The site on TsaE, a tRNA threonylcarbamoyladenosine biosynthesis protein from Flavobacteriales, poses a problem of mixed chemistry. Leucine and isoleucine side chains lie among acidic residues on its helices, next to a loop bearing proline and lysine. A binder, here a 67-residue minibinder, has to cover nonpolar surface while compensating any polar groups it takes out of water.

Target sequence: MNSEPLEITYKLSELDTVSRQIINFCAHKVVLINGKMGAGKTTLIKSLVKTLGSTDNVSSPTFSLVNEYQAGTEKIFHFDFYRIKHIEEALDMGFEEYLDQNAQVYIEWPDVVLPLIPKSYSQVNIENTNSEIRKCTVINS

Starting binder: PSREALRRVLRLARAADPSIDEAIARRALEAFRAEYGDLLSDADLERFSPEIAVRFVRFLIRNYGDQ

The predicted pose of the binder on its target:
């Protein structure tokens, strides 16, 4: 079977274990983080960035569209495109050039920039089952 | 988007950056349109400034052009 998805049901207290599973499963450095408002996208990214070895504070980069974190000698870019409506806004900030750096990339609200994402990417889709339980599905493209 | 809209973007980009190779860019444009054309509209392309057109065409060449 080609790429079968990884499915994990978890509590927020289990995020570090879940993050290791996600990192091990993702075949690509470009990772789309999908979910509704409040699904826990930024909270998951904080755990992923910590698990990769960064001690930087992680928050949504709503004004700058991108935050950069350092994990050892490697860079991690965290995008959030919630506020933009048109693809040229992402081109204006050089989004395509960030992808050329071959760094780890996490993208919240990626729909507007899908035409600019290379064919090889991973996706994490988060669903809120109830107030305590999340389900994520991880897919490699 | 239409082939006409993409070729207009290419002309805009080449006017702003003449170093863009037309043959490579045209091939990249057709490959992009075949696979991802439904993700962009002609209206999206009509909003591109010359600088944005250059960035987009360079992206297409890098990801869909042969060297």
């Amino acid at each position: 079977m080609n790429s079968e998805p990884l499915e994990i049901t978890y509590k927020l207290s289990e995020l570090d274990t879940v993050s290791r599973q996600i990192i091990n499963f993702c075949a690509h450095k470009v990772v789309l983080i999908n979910g509704k408002m409040g699904a826990g996208k930024t909270t998951l990214i904080k755990s992923l960035v910590k698990t990769l070895g960064s001690t930087d504070n992680v928050s949504s980069p709503t004004f700058s569209l991108v935050n950069e974190y350092q994990a050892g000698t490697e860079k991690i870019f965290h995008f959030d495109f919630y506020r933009i409506k048109h693809i040229e806004e992402a081109l204006d900030m050089g989004f395509e050039e960030y992808l050329d750096q071959n760094a780890q990339v996490y993208i919240e609200w990626p729909d507007v920039v899908l035409p600019l994402i290379p064919k090889s990417y991973s996706q994490v889709n988060i669903e809120n089952t109830n107030s305590e339980i999340r389900k994520c599905t991880v897919i490699n493209s | 988007p239409s082939r006409e809209a993409l070729r207009r973007v290419l002309r805009l980009a080449r006017a702003a950056d003449p170093s863009i190779d037309e043959a490579i860019a045209r091939r990249a444009l057709e490959a992009f349109r075949a696979e991802y054309g439904d993700l962009l509209s002609d209206a999206d392309l009509e909003r591109f400034s010359p600088e944005i057109a250059v960035r987009f065409v360079r992206f297409l060449i890098r990801n869909y052009g042969d060297q």

All structures and binding outcomes here are computational estimates, and none has been measured. Each candidate makes one swap in the incumbent, the best design so far, and is compared with it.

The first candidate is Y36R, in binder helix 2, where Tyr36 rests against the target's Lys119. The modelled interface improves, and Y36R is carried forward. Arg36 donates hydrogen bonds to the target backbone at Leu114, Ile117 and Pro118. A guanidinium group can reach several carbonyl oxygens at once, which probably suits this passage from helix to loop better than a phenol ring does.

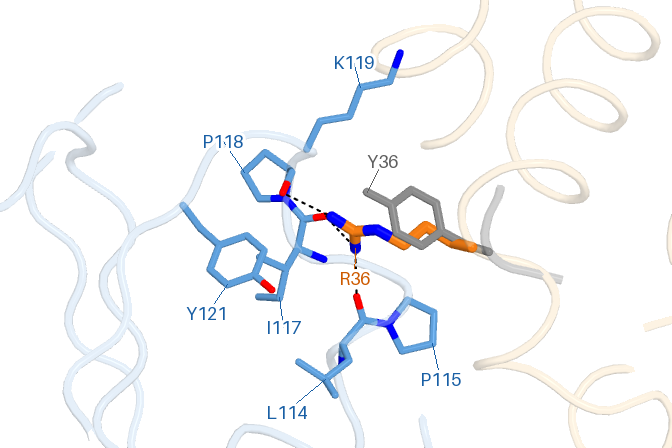
Y36R, with the old side chain in gray, the new one in orange and target residues, including Leu114, Ile117, Pro118 and Lys119, in blue. Dashes in these pictures mark polar contacts in a single prediction; the description keeps to bonds found in a majority of the models.

R47Q alters binder helix 3. Arg47 lies against the target's His86 and Glu88, hydrogen bonding to the former and forming a salt bridge with the latter. The calculation strongly disfavors the swap. Gln47 only grazes Glu88. Shorter and uncharged, it apparently cannot replace either arginine's reach or its ion pair, and Arg47 stays.

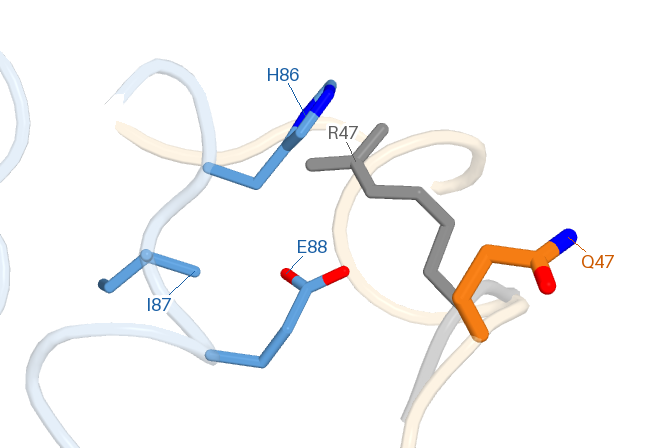
R47Q beside target residues His86, Ile87 and Glu88.

In binder helix 4, F59Q replaces a phenylalanine that contacts the target's Glu96 and Leu116. Predicted affinity is higher, so the incumbent now holds both Y36R and F59Q. Gln59 keeps those contacts and adds a hydrogen bond to the Leu116 backbone. Elsewhere, binder Asn63 gains hydrogen bonds to the target backbone at Leu116 and Ile117, while binder Phe48 loses contact with the target's Glu88. A flexible chain with a polar tip seems to fit this partly polar spot better than a ring, though some of the benefit may come through Asn63.

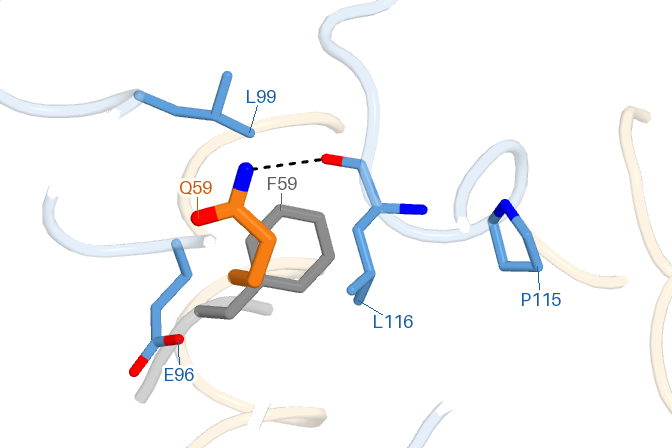
F59Q with the target's Glu96, Leu99, Pro115 and Leu116.

F48D falls in a binder loop, where Phe48 leans on the target's Ile87. The modelled interaction gets weaker, and the swap is dropped. Asp48 makes no lasting contact with the target. The likely cost is the loss of nonpolar cover for Ile87, perhaps compounded by bringing a negative charge toward an acidic surface.

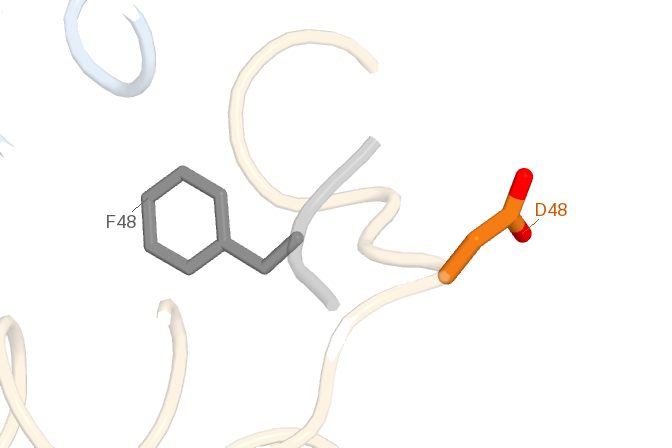
F48D, with the old binder laid onto the new pose and no target residue close enough to draw.

Q67N shortens the binder's C-terminal residue, which only brushes the target's Lys119. The prediction is essentially unchanged, and the incumbent keeps Gln67. Asn67 makes the same glancing contact, suggesting that neither amide contributes much.

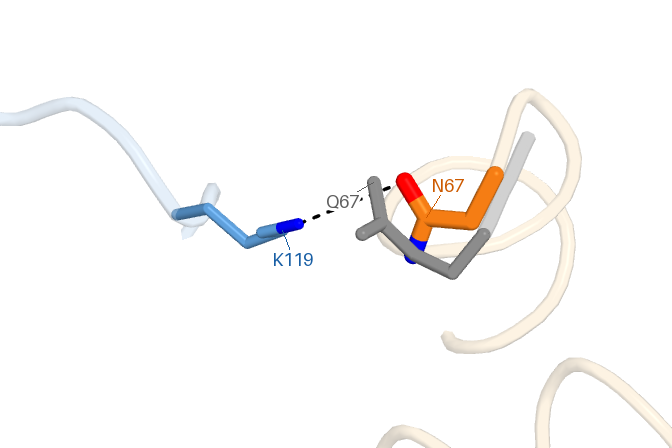
Q67N near the target's Lys119.

The next candidate, L40W, changes a binder loop residue that sits against the target's Ile87 and Pro115. The modelled interface deteriorates sharply, so Leu40 remains. Trp40 touches Pro115 but not Ile87, and binder Leu39 loses its own contact with Pro115. Binder Arg55 gains a hydrogen bond to the backbone of the target's Leu91, without offsetting the loss. The indole is probably too bulky for this space and disturbs the packing around it.

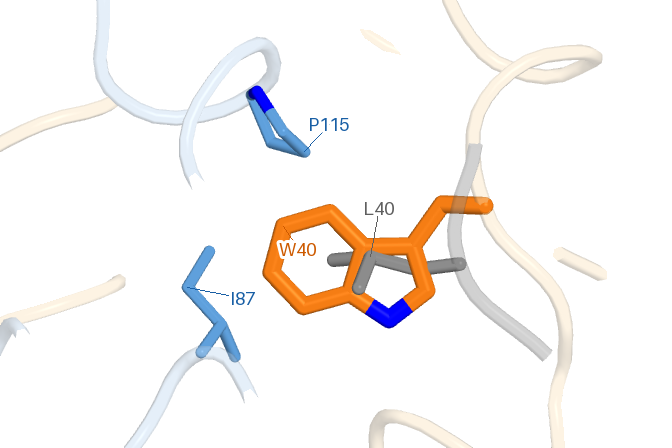
L40W with target residues Ile87 and Pro115.

L40I exchanges that same leucine, with its contacts to Ile87 and Pro115, for its isomer. The predicted effect is neutral, and the incumbent stands. Ile40 holds on to Ile87 and gives up Pro115, while binder Phe56 picks up a contact with the target's Leu91. Taken with the tryptophan result, this suggests that moderate size and contact with Ile87 matter more than the exact branching.

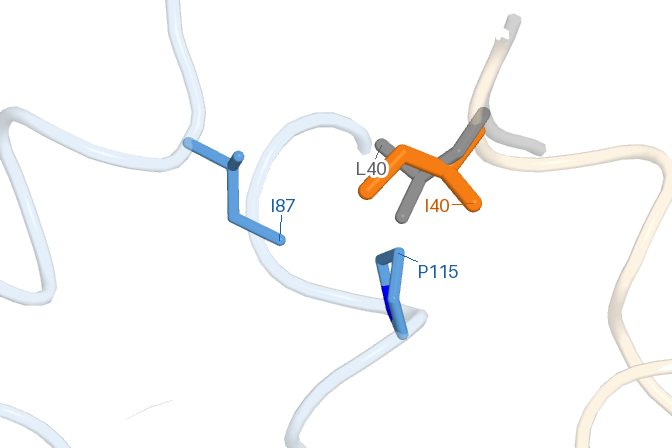
L40I with target residues Ile87 and Pro115.

Q59K puts a positive charge in binder helix 4, where Gln59 touches the target's Glu96 and Leu116 and hydrogen bonds to the Leu116 backbone. Predicted affinity stays about level, and Gln59 is retained. Lys59 lacks the hydrogen bond, but keeps the packing, extends it to the target's Leu99 and forms a salt bridge with Asp100. One set of polar interactions appears to be traded for another of similar value.

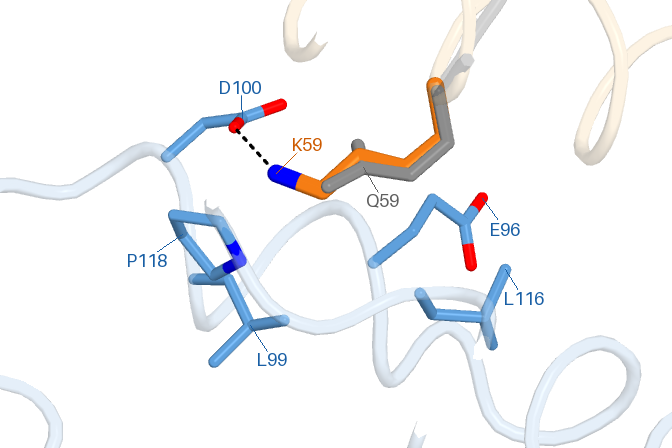
Q59K among the target's Glu96, Leu99, Asp100, Leu116 and Pro118.

Q59R starts from the same glutamine and the same contacts. The calculation shows no real preference, leaving the incumbent as it is. Like lysine, Arg59 lies along the target's Glu96, Leu99 and Leu116 and pairs with Asp100. The position seems to accept various long side chains with polar ends, without requiring the backbone hydrogen bond in particular.

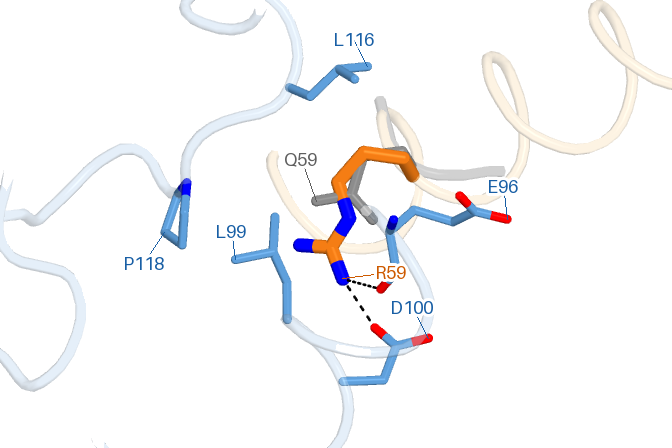
Q59R among the target's Glu96, Leu99, Asp100, Leu116 and Pro118.

R55E reverses a charge in binder helix 4. Arg55 lies over the target's Leu91 and Glu96 and forms salt bridges with Glu96 and Glu97. The predicted effect is negative, and the candidate is set aside. Glu55 still touches Glu96, but now places one carboxylate close to another. Repulsion and the lost salt bridges are the likely causes, along with the lost contact to Leu91.

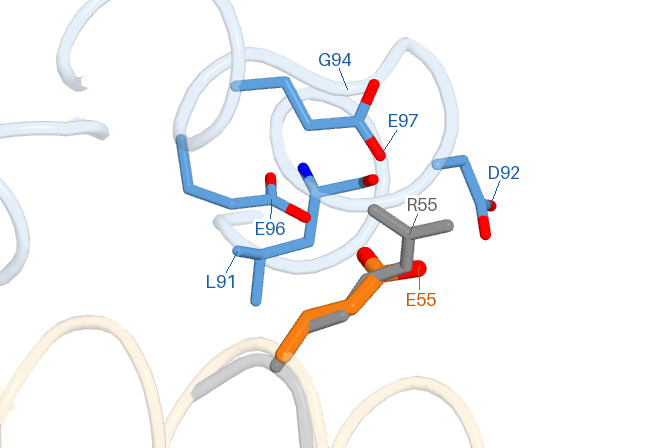
R55E facing target residues that include Leu91, Asp92, Glu96 and Glu97.

I24R lies in binder helix 2, at an isoleucine with no persistent target contact. The modelled interaction is about as strong as before, and Ile24 stays. Arg24 does not engage the target either, so added positive charge seems to offer little without a partner in reach.

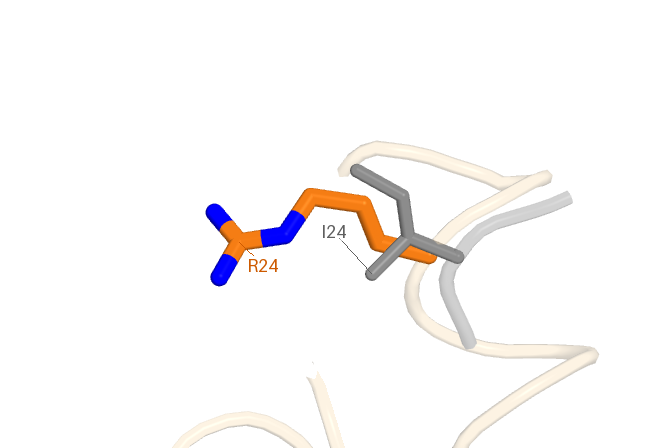
I24R, with no target residue near enough to be drawn.

In binder helix 1, R7L replaces an arginine that also sits outside the interface. The calculation scarcely distinguishes candidate from incumbent, and the swap is not kept. Leu7 likewise finds no target partner, which probably explains the indifference.

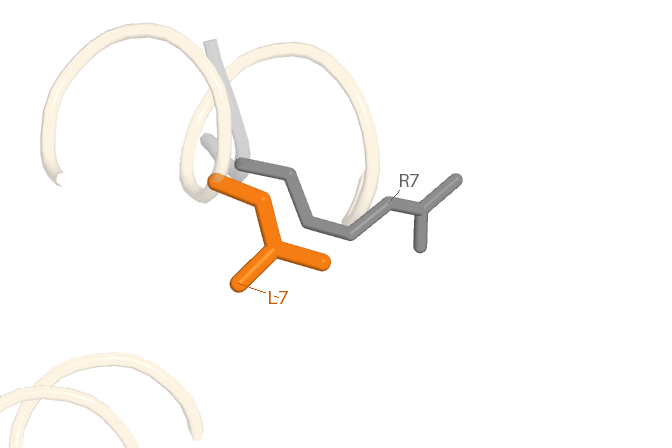
R7L, with no target residue within drawing distance.

R36K returns to binder helix 2, where Arg36 hydrogen bonds to the target backbone at Leu114, Ile117 and Pro118. Predicted affinity hardly moves, and Arg36 remains. Lys36 keeps the bonds to Leu114 and Ile117 but not Pro118, and binder Glu35 loses its salt bridge with the target's Lys119. An ammonium group on a long chain apparently serves these carbonyls about as well, and the lost contacts look dispensable in this setting.

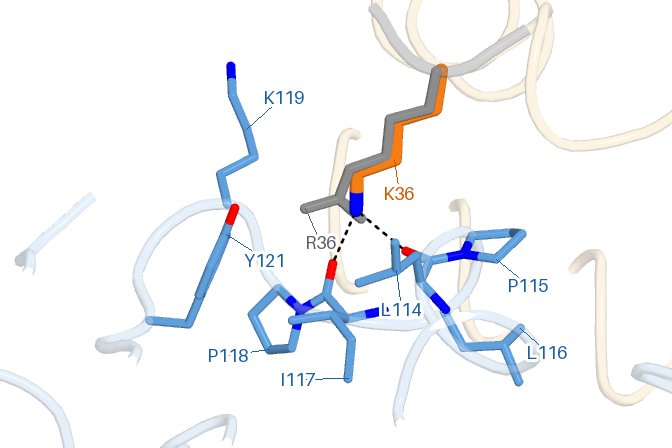
R36K beside the target stretch from Leu114 to Lys119, with Tyr121.

R36Y puts the starting tyrosine in place of that backbone-binding arginine, now with Gln59 present. The swap is disfavored by the calculation and is discarded. Tyr36 rests on the target's Leu114 and Pro115 without the backbone hydrogen bonds. Binder Phe56 gains contact with target Leu91, and binder Leu40 loses Pro115. Arginine thus outperforms tyrosine in both backgrounds, which supports the inference that a cationic donor is worth more here than aromatic packing.

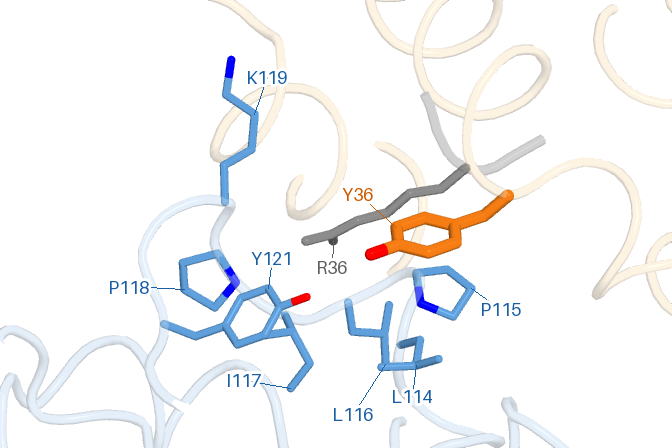
R36Y beside the target stretch from Leu114 to Lys119, with Tyr121.

R55K changes the helix 4 arginine that covers the target's Leu91 and pairs with Glu96 and Glu97. The modelled interface holds steady, and the incumbent keeps Arg55. Lys55 contacts Leu91 and Glu96, retains the Glu96 salt bridge and hydrogen bonds to the Leu91 backbone, although the Glu97 pairing is gone. Set beside R55E, this points to positive charge on a long chain as the feature that matters.

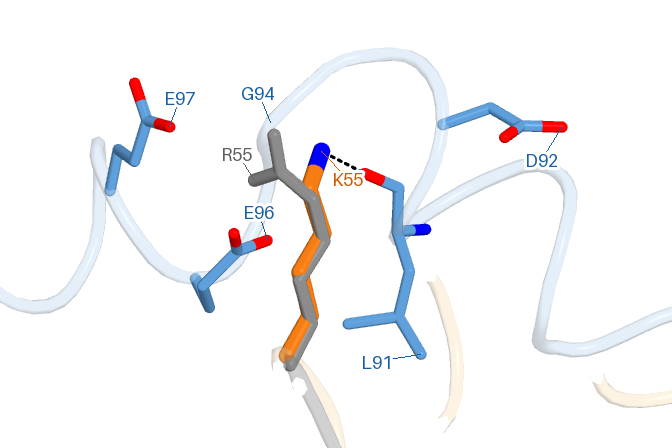
R55K facing target residues that include Leu91, Asp92, Glu96 and Glu97.

Farther along binder helix 4, R62H replaces an arginine that touches the target's Asp100 and forms a salt bridge with it. The predicted effect is negligible, so Arg62 is retained. His62 makes only marginal contact with Asp100. The contacts do not explain why losing this ion pair costs so little.

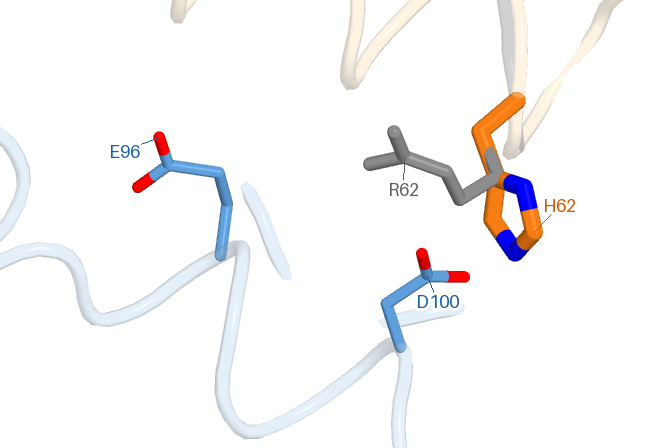
R62H with the target's Glu96 and Asp100.

The best design overall carries Y36R and F59Q. The calculation favors it over the starting binder by a large margin, and its interface is predicted with confidence.

Final sequence: PSREALRRVLRLARAADPSIDEAIARRALEAFRAERGDLLSDADLERFSPEIAVRFVRQLIRNYGDQ

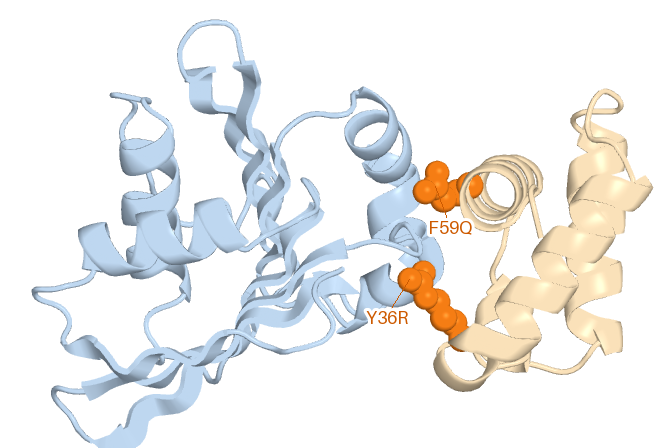
The whole final complex, with the target in pale blue, the binder in pale orange and the side chains changed by Y36R and F59Q as orange spheres.

Against this target, the predictions favor a binder that covers the nonpolar patch closely and supplies donors and positive charges to the carbonyls and carboxylates around it. Binder position 36 does best with arginine or lysine, directed at the target backbone around Leu114 and Ile117. Position 59 prefers a long, polar-tipped side chain, with glutamine, lysine and arginine about equal. Position 47 favors arginine against the target's His86 and Glu88, and position 55 favors either arginine or lysine next to Glu96. The target's Ile87 is well served by leucine or isoleucine at binder position 40 and phenylalanine at 48. Binder Phe32, Leu39, Ile52 and Phe56 complete the modelled cover of the target's Leu91, Leu114, Pro115 and Leu116, though no swap tests them.

The calculations argue against tyrosine at binder position 36, phenylalanine at 59, the bulk of tryptophan at 40, a shorter neutral residue such as glutamine at 47, and acidic residues at 48 or 55. The swaps tried at 7, 24, 62 and 67 make little predicted difference.